# Shaping a minibinder against a bacterial PhnB-like protein

The target is a bacterial PhnB-like domain-containing protein, or possibly one domain of it: MIRSPNVTPFLWVSDKALEAAEFYVSLLPDSRIISVEDFGGVTLVVSFELAGHPYVMMQHPTEHRLNESFSIAVRVDGQAEVDRLWDALLEGGKPLACGWLTDRYGICWQITPIQMEDLRKAGTPAQAQAVFEAMTQMIKFDVVALEAAFEAAKEPS

The starting minibinder has 64 residues: SDDEVDFNTLAMFVALAMTARMAIEEVKNSEGGTDEELEEAEDELDQIIEMYREWVEELDRRRQ

Folding the sequences together gives this model.
Amino acid sequence: MIRSPNVTPFLWVSDKALEAAEFYVSLLPDSRIISVEDFGGVTLVVSFELAGHPYVMMQHPTEHRLNESFSIAVRVDGQAEVDRLWDALLEGGKPLACGWLTDRYGICWQITPIQMEDLRKAGTPAQAQAVFEAMTQMIKFDVVALEAAFEAAKEPS
Amino acid sequence: SDDEVDFNTLAMFVALAMTARMAIEEVKNSEGGTDEELEEAEDELDQIIEMYREWVEELDRRRQ
Repeated sequence: MIRSPNVTPFLWVSDKALEAAEFYVSLLPDSRIISVEDFGGVTLVVSFELAGHPYVMMQHPTEHRLNESFSIAVRVDGQAEVDRLWDALLEGGKPLACGWLTDRYGICWQITPIQMEDLRKAGTPAQAQAVFEAMTQMIKFDVVALEAAFEAAKEPS
Repeated sequence: SDDEVDFNTLAMFVALAMTARMAIEEVKNSEGGTDEELEEAEDELDQIIEMYREWVEELDRRRQ
């Protein structure tokens, strides 16, 4: 019997891997810590799920750093969920732009309202363009501002 | 699916806009950024906006 491949994102942080994993699983549905393996107090391996998807985070001192070439993209419905996730993840981190941030553990996130795609699909090219241009000026997504841009471009002149 | 592909394409344009915005902010925050450097950074964002316009117009043509 041939087993299917087992594929798991494997992240490396210098410190606080369990704290980070516990924080992430507290924010997203269908998320949990699977296991924590301790190797001498400094080195840990934390296995966890985010929204039903497996992750591993290793803790060990390192000069390696994650950057924007890897991110966890989360799509949520409405401003309340955008605010909830953005505010929580931004604590001790750094905002970038257009719904992107780097959290206090060095992991990059995209917090995007489903309205961004929904408005593009519902609108004319001019409305889709107006929504996109409004988004380019945002740090945290503002759904009301996206909807206002959509409505302002609905009718010529 | 086509919806999944279109979502990934939108996410790409958002990521490109993010990168261009960060470049603009970096020039502004450098305290010695030149007008030429700022113009170059803003031109990059304008190119992304134009690419997006072309994409949504193409999607609209497909619906007709």

The binder's first helix runs past the target's Arg75, Leu96, Trp100 and Met116, while its second lies against a target helix bearing Gln129, Phe132 and Thr136. Residues numbered above 64 always belong to the target. Every structure and effect on binding here is a computed estimate, and none has been measured.

Each candidate is built on the current lead, initially the starting design, and compared with it.

## Phe7 to Ile and Ala15 to Ile

Is binding gained or reduced with Phe7 to Ile and Ala15 to Ile? Reduced, in the prediction.

Ile7 keeps the contact with the target's Arg75 and adds Glu117, and Ile15 still meets Trp100. However, the binder's Met18 loses Leu96, its Arg21 stops packing against Thr136, and its Asp6 approaches the like-charged Glu117. The branched side chains may shift the helix.

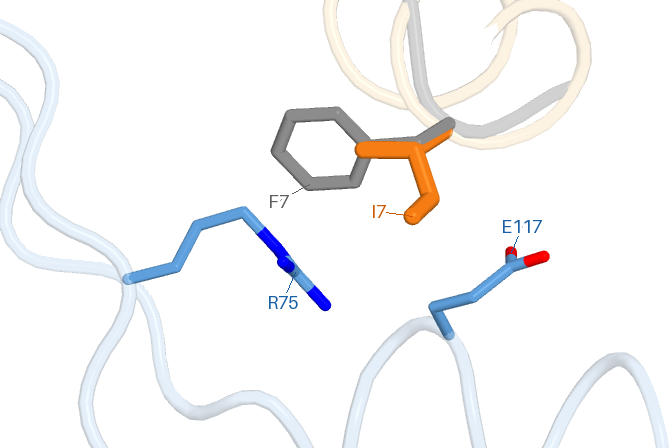
Phe7 to Ile beside Arg75 and Glu117, with the old side chain gray, the new one orange and target residues blue. Each close-up shows one of several predicted models, with close polar atoms joined by dashes; the text goes by what most predictions agree on, which may be fewer bonds.

## Ala15 to Val and Met22 to Tyr

Is the candidate with Ala15 to Val and Met22 to Tyr a stronger binder than the current lead? No, it is predicted to be far weaker.

Val15 stays against the target's Trp100, and Tyr22 keeps Leu96 while adding a hydrogen bond to Lys94. The binder's Asp6 loses its salt bridge to Arg120, though that hardly explains so large a drop.

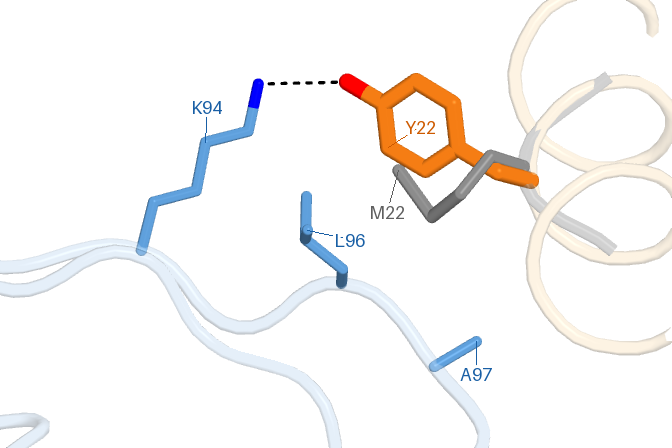
Met22 to Tyr with the target's Lys94, Leu96 and Ala97.

## Leu10 to Ile and Val14 to Leu

If the binder carried Leu10 to Ile and Val14 to Leu, would binding get stronger? No, it is expected to weaken.

Ile10 adds the target's Arg120 to Met116 and Glu117. Leu14 reaches beyond Met135 to Cys98, Met116, Phe132 and Phe141, while the binder's Arg21 slips off Thr136. The extra bulk may crowd a snug interface.

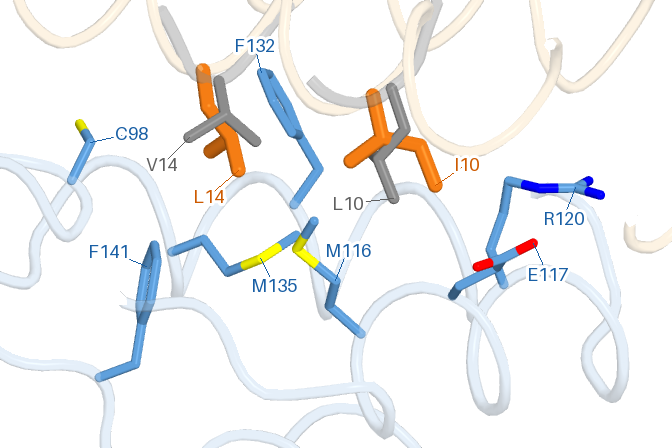
Val14 to Leu and Leu10 to Ile among the target's Met116, Arg120, Phe132, Met135 and Phe141.

## Val14 to Ala and Arg21 to Glu

Is the candidate with Val14 to Ala and Arg21 to Glu likely to gain or lose affinity? It is predicted to lose a great deal.

Ala14 still touches the target's Met135. Arg21 packs against Ala97, Thr136 and Gln137 and hydrogen-bonds to the backbone of the latter two, whereas Glu21 only grazes them. Glutamate is shorter and cannot donate hydrogen bonds to backbone carbonyls, which probably contributes.

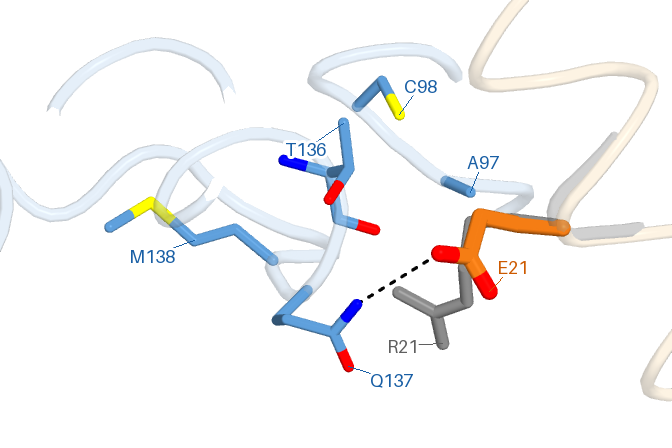
Arg21 to Glu near the target's Ala97, Thr136 and Gln137.

## Phe13 to Ile and Ala17 to Leu

In short, what is the expected effect of Phe13 to Ile and Ala17 to Leu? Sharply diminished binding.

Ile13 keeps the target's Phe132, and Leu17 presses against Cys98, Phe132 and Thr136, which alanine merely brushes. The binder's Arg21 gains a hydrogen bond to the Met138 backbone, but Met18 loses Cys98, Leu45 loses Thr136 and Ile48 loses Phe132. Leucine may wedge these neighbors away.

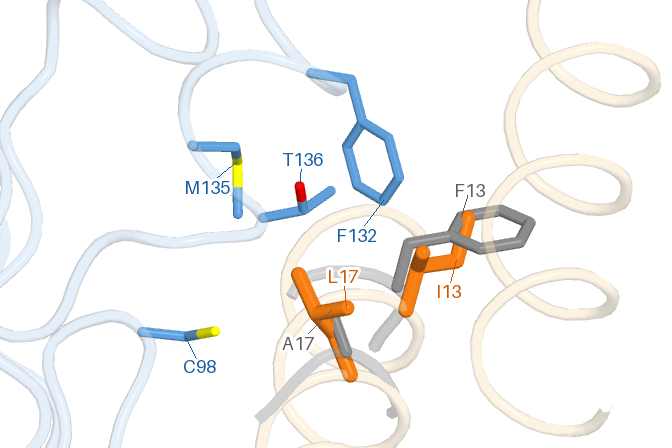
Ala17 to Leu and Phe13 to Ile with the target's Cys98, Phe132, Met135 and Thr136.

## Met18 to Tyr and Leu59 to His

Is binding lower or higher after Met18 to Tyr and Leu59 to His? Much lower, as modelled.

Tyr18 retains methionine's partners on the target, Leu96, Ala97, Cys98 and Trp100, and hydrogen-bonds to Glu68. His59, like leucine, scarcely reaches Arg120. The binder's Arg21 stops packing on Thr136 and its Met22 leaves Leu96, so a rigid ring may fit less well than flexible methionine.

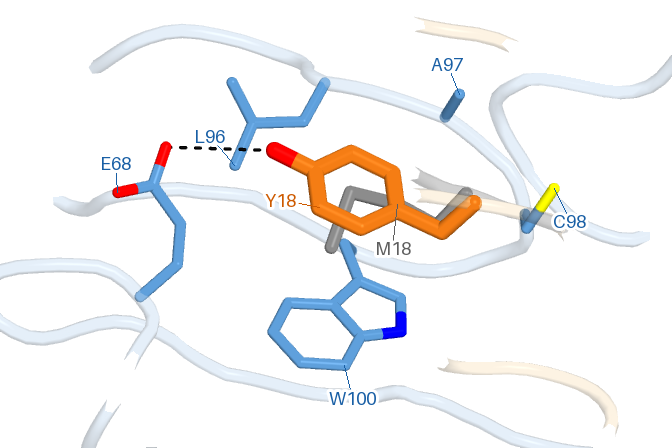
Met18 to Tyr with the target's Glu68, Leu96, Ala97, Cys98 and Trp100.

## Asp3 to Glu and Arg63 to Asn

Do Asp3 to Glu and Arg63 to Asn bring a gain or a reduction in binding? Neither; predicted binding is about unchanged.

Glu3 gives up aspartate's salt bridge to the target's Lys121, and Asn63 loses arginine's faint contact with Lys121 and Gly123. These contacts near the binder's ends seem to matter little, and the current lead stays.

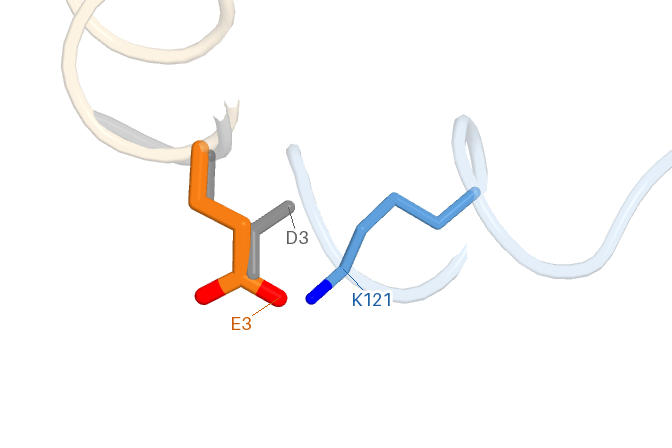
Asp3 to Glu beside the target's Lys121.

## Ala15 to Val and Glu57 to Ile

Do Ala15 to Val and Glu57 to Ile make a stronger binder than the current lead? No, a weaker one by prediction.

Both positions keep their target partners, Trp100 and Pro125 respectively. As in the Ile15 candidate, the binder's Met18 loses Leu96 and its Arg21 stops packing on Thr136. Space beside Trp100 may be tight, although position 15 never changes alone.

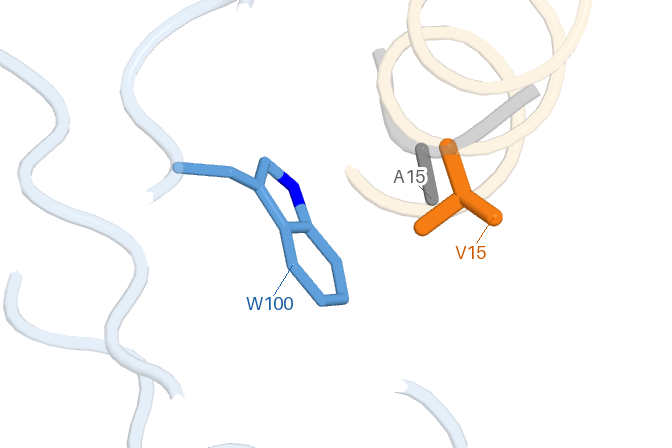
Ala15 to Val against the target's Trp100.

## Ala11 to Leu and Ile48 to Thr

If the binder carried Ala11 to Leu and Ile48 to Thr, would it bind more strongly? Yes, predicted binding strengthens.

Ala11 has no steady partner, but Leu11 reaches the target's Thr112. The smaller Thr48 keeps Phe132, and the binder's Glu4 gains a salt bridge to Arg75. Leucine plausibly fills unused space, though the mutations' shares cannot be separated. Both carry forward in the new lead.

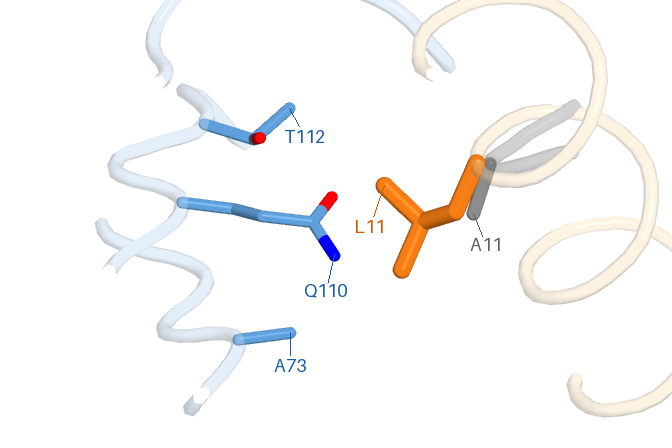
Ala11 to Leu near the target's Ala73, Gln110 and Thr112.

## Met18 to Thr and Met22 to Asp

Is affinity likely to rise or fall with Met18 to Thr and Met22 to Asp? It is predicted to fall steeply.

Thr18 hydrogen-bonds to the target's Trp100 and the Ala97 backbone but loses Leu96 and Cys98. Asp22 hardly reaches Leu96, which Met22 covers. Short polar side chains seem poor substitutes on this hydrophobic patch.

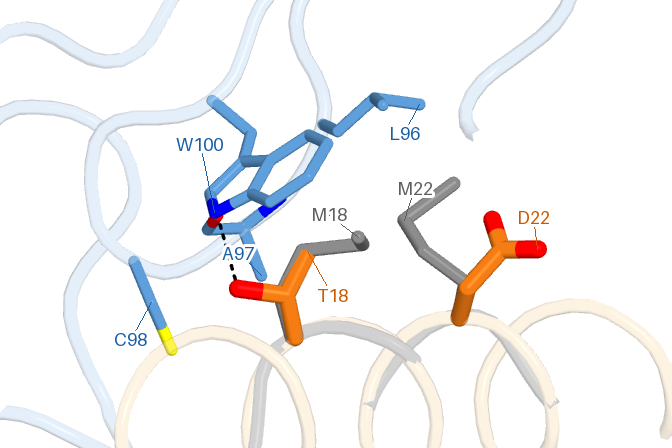
Met18 to Thr and Met22 to Asp with the target's Leu96, Ala97, Cys98 and Trp100.

## Phe7 to Tyr and Phe13 to Leu

Briefly, what should Phe7 to Tyr and Phe13 to Leu do to binding? They are expected to have essentially no effect.

Tyr7 meets the target's Arg75 and Glu117 as phenylalanine does, and Leu13 keeps Phe132. The binder's Tyr52 gains a hydrogen bond to the Ala128 backbone while Leu11 loses Thr112, perhaps an even trade. Neither mutation is kept from this candidate.

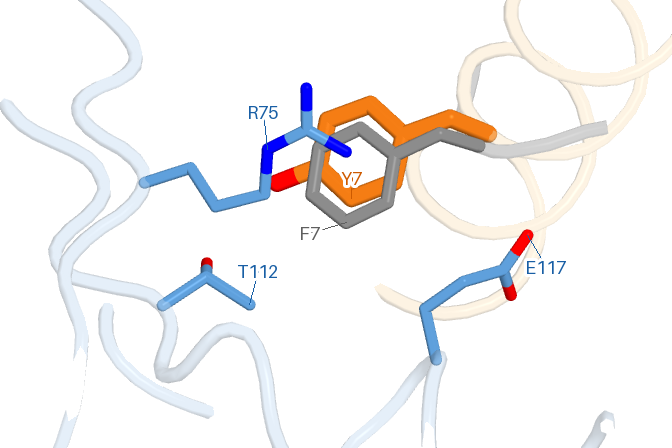
Phe7 to Tyr with the target's Arg75, Thr112 and Glu117.

## Arg21 to Glu and Tyr52 to Glu

Is binding lower or higher after Arg21 to Glu and Tyr52 to Glu? Far lower, in the prediction.

Glu21 again forfeits arginine's backbone hydrogen bonds, keeping only the target's Ala97. Glu52 retains Phe132 but loses tyrosine's contacts with Ala128 and Gln129. It forms a salt bridge with Arg120, but the binder's Asp6 and Trp55 lose that residue, so the new pairing may simply displace older ones.

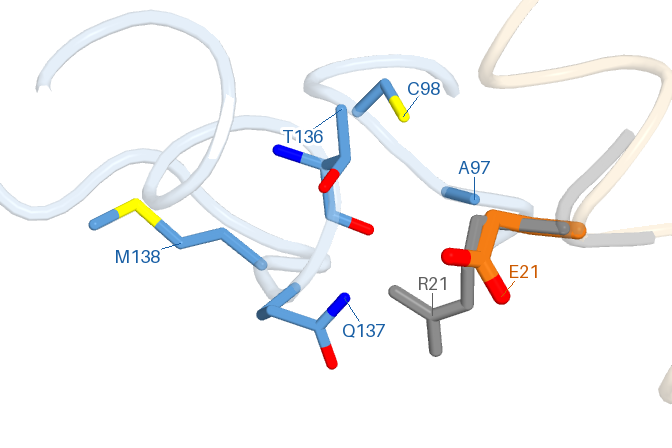
Arg21 to Glu with the target's Ala97, Thr136, Gln137 and Met138.

## Phe7 to Trp and Phe13 to Leu

Is binding gained or reduced with Phe7 to Trp and Phe13 to Leu? Gained, as computed.

Trp7 keeps the target's Arg75 and Glu117 and extends to Thr112 and Ile114. Leu13 stays on Phe132, and the binder's Leu59 settles against Arg120. This candidate differs from the Tyr7 one only at position 7, so tryptophan earns the credit, probably because its broader ring covers more surface. Both mutations enter the current lead.

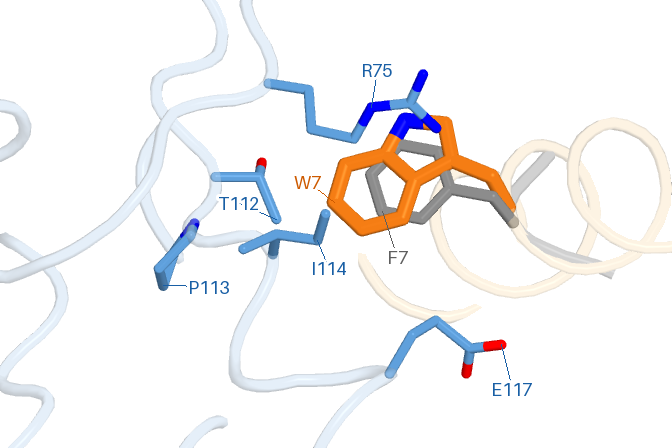
Phe7 to Trp among the target's Arg75, Thr112, Pro113, Ile114 and Glu117.

## Ala17 to Trp and Thr48 to Phe

Is the candidate with Ala17 to Trp and Thr48 to Phe a stronger binder than the current lead? No, it is modelled as much weaker.

Trp17 packs against the target's Thr136, but the binder's Arg21 and Leu45 stop doing so, and Met18 loses Leu96. Phe48 gives up threonine's contact with Phe132. As with Leu17, bulk here appears to push neighbors aside.

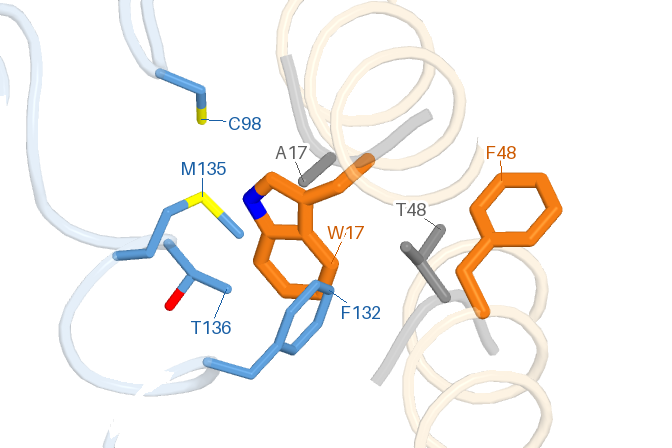
Ala17 to Trp and Thr48 to Phe with the target's Cys98, Phe132, Met135 and Thr136.

## Leu45 to Ala and Arg53 to Tyr

Would Leu45 to Ala and Arg53 to Tyr strengthen binding? No, they are predicted to weaken it.

Ala45 cannot reach the target's Thr136 as leucine does, and the binder's Arg21 also loses its packing there. Tyr53 touches Pro125 and Gln129, but the hydrogen bonds from the binder's backbone at 49 and 53 to Gln129 disappear. The second helix probably sits less securely.

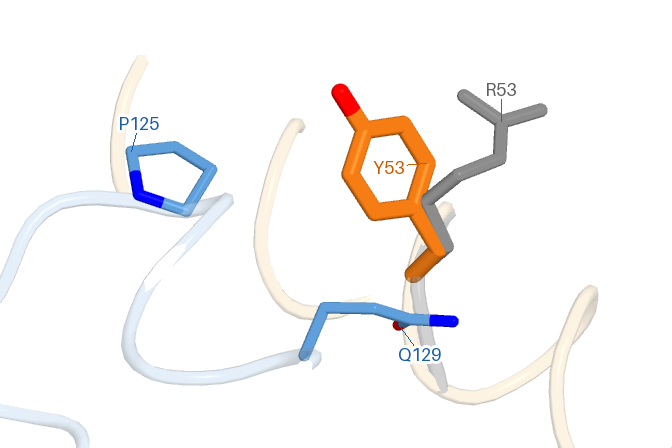
Arg53 to Tyr beside the target's Pro125 and Gln129.

## Trp7 to Phe and Ala15 to Ser

Is the candidate with Trp7 to Phe and Ala15 to Ser likely to gain or lose affinity? It is expected to lose some.

Phe7 falls short of the target's Ile114, and the binder's Leu59 leaves Arg120. Polar Ser15 only skims Trp100, against which alanine packs. Both mutations reduce nonpolar contact, and either could be responsible.

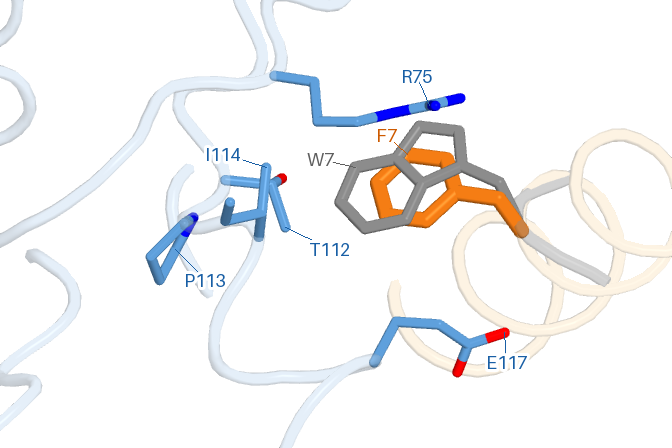
Trp7 to Phe with the target's Arg75, Thr112, Ile114 and Glu117.

## Met18 to Phe and Tyr52 to Arg

What is the expected effect of Met18 to Phe and Tyr52 to Arg? Greatly diminished binding.

The candidate cannot be placed reliably on the target, so its contacts are unknown. It replaces both the methionine on the target's Leu96–Trp100 patch and the tyrosine against Ala128, Gln129 and Phe132, and either change could unseat it.

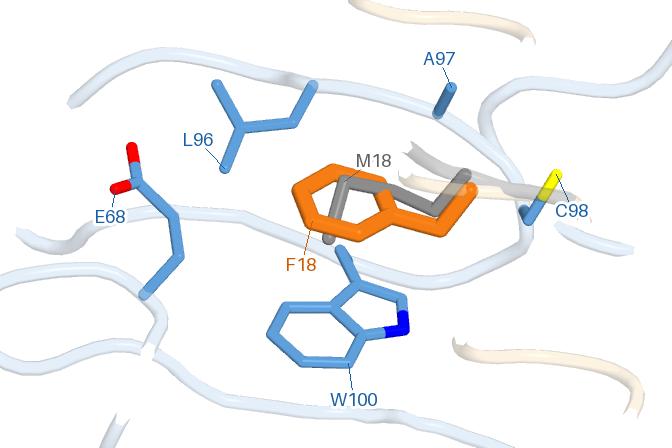
Met18 to Phe near the target's Glu68, Leu96, Cys98 and Trp100.

## The resulting design

The best design overall carries Phe7 to Trp, Ala11 to Leu, Phe13 to Leu and Ile48 to Thr. It is predicted to bind better than the start, with a confidently modelled interface: SDDEVDWNTLLMLVALAMTARMAIEEVKNSEGGTDEELEEAEDELDQTIEMYREWVEELDRRRQ

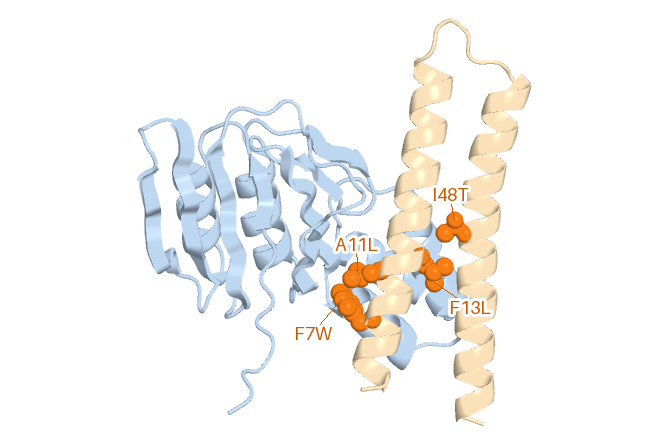
The whole final complex, with the target pale blue, the binder pale orange and the side chains that differ from the start as orange spheres.

## What this target wants

The predictions favor a broad aromatic at binder position 7, with tryptophan spanning the target's Arg75, Thr112, Ile114 and Glu117, and leucine at 11 reaching Thr112.

Evidence elsewhere comes from paired mutations and is less direct. Along the first helix, the predictions favor Leu10 against Met116, modest Val14 against Met135, and alanine at 15 and 17. They favor flexible, nonpolar methionines at 18 and 22 over the Leu96 patch, and Arg21 hydrogen-bonding to the backbone of Thr136 and Gln137. On the second helix they favor Leu45 against Thr136, Tyr52 against Phe132 and Arg53 beside Gln129. Leucine at 13 and threonine at 48 suffice beside Phe132, and positions 3 and 63 appear tolerant.

The changes to avoid are added bulk at 14, 15 or 17, rings or short polar groups at 18 and 22, glutamate at 21 and charge at 52. New contacts often come with weaker predicted binding when they disturb existing ones, so the better prospect is to fill open space while leaving the neighbors in place.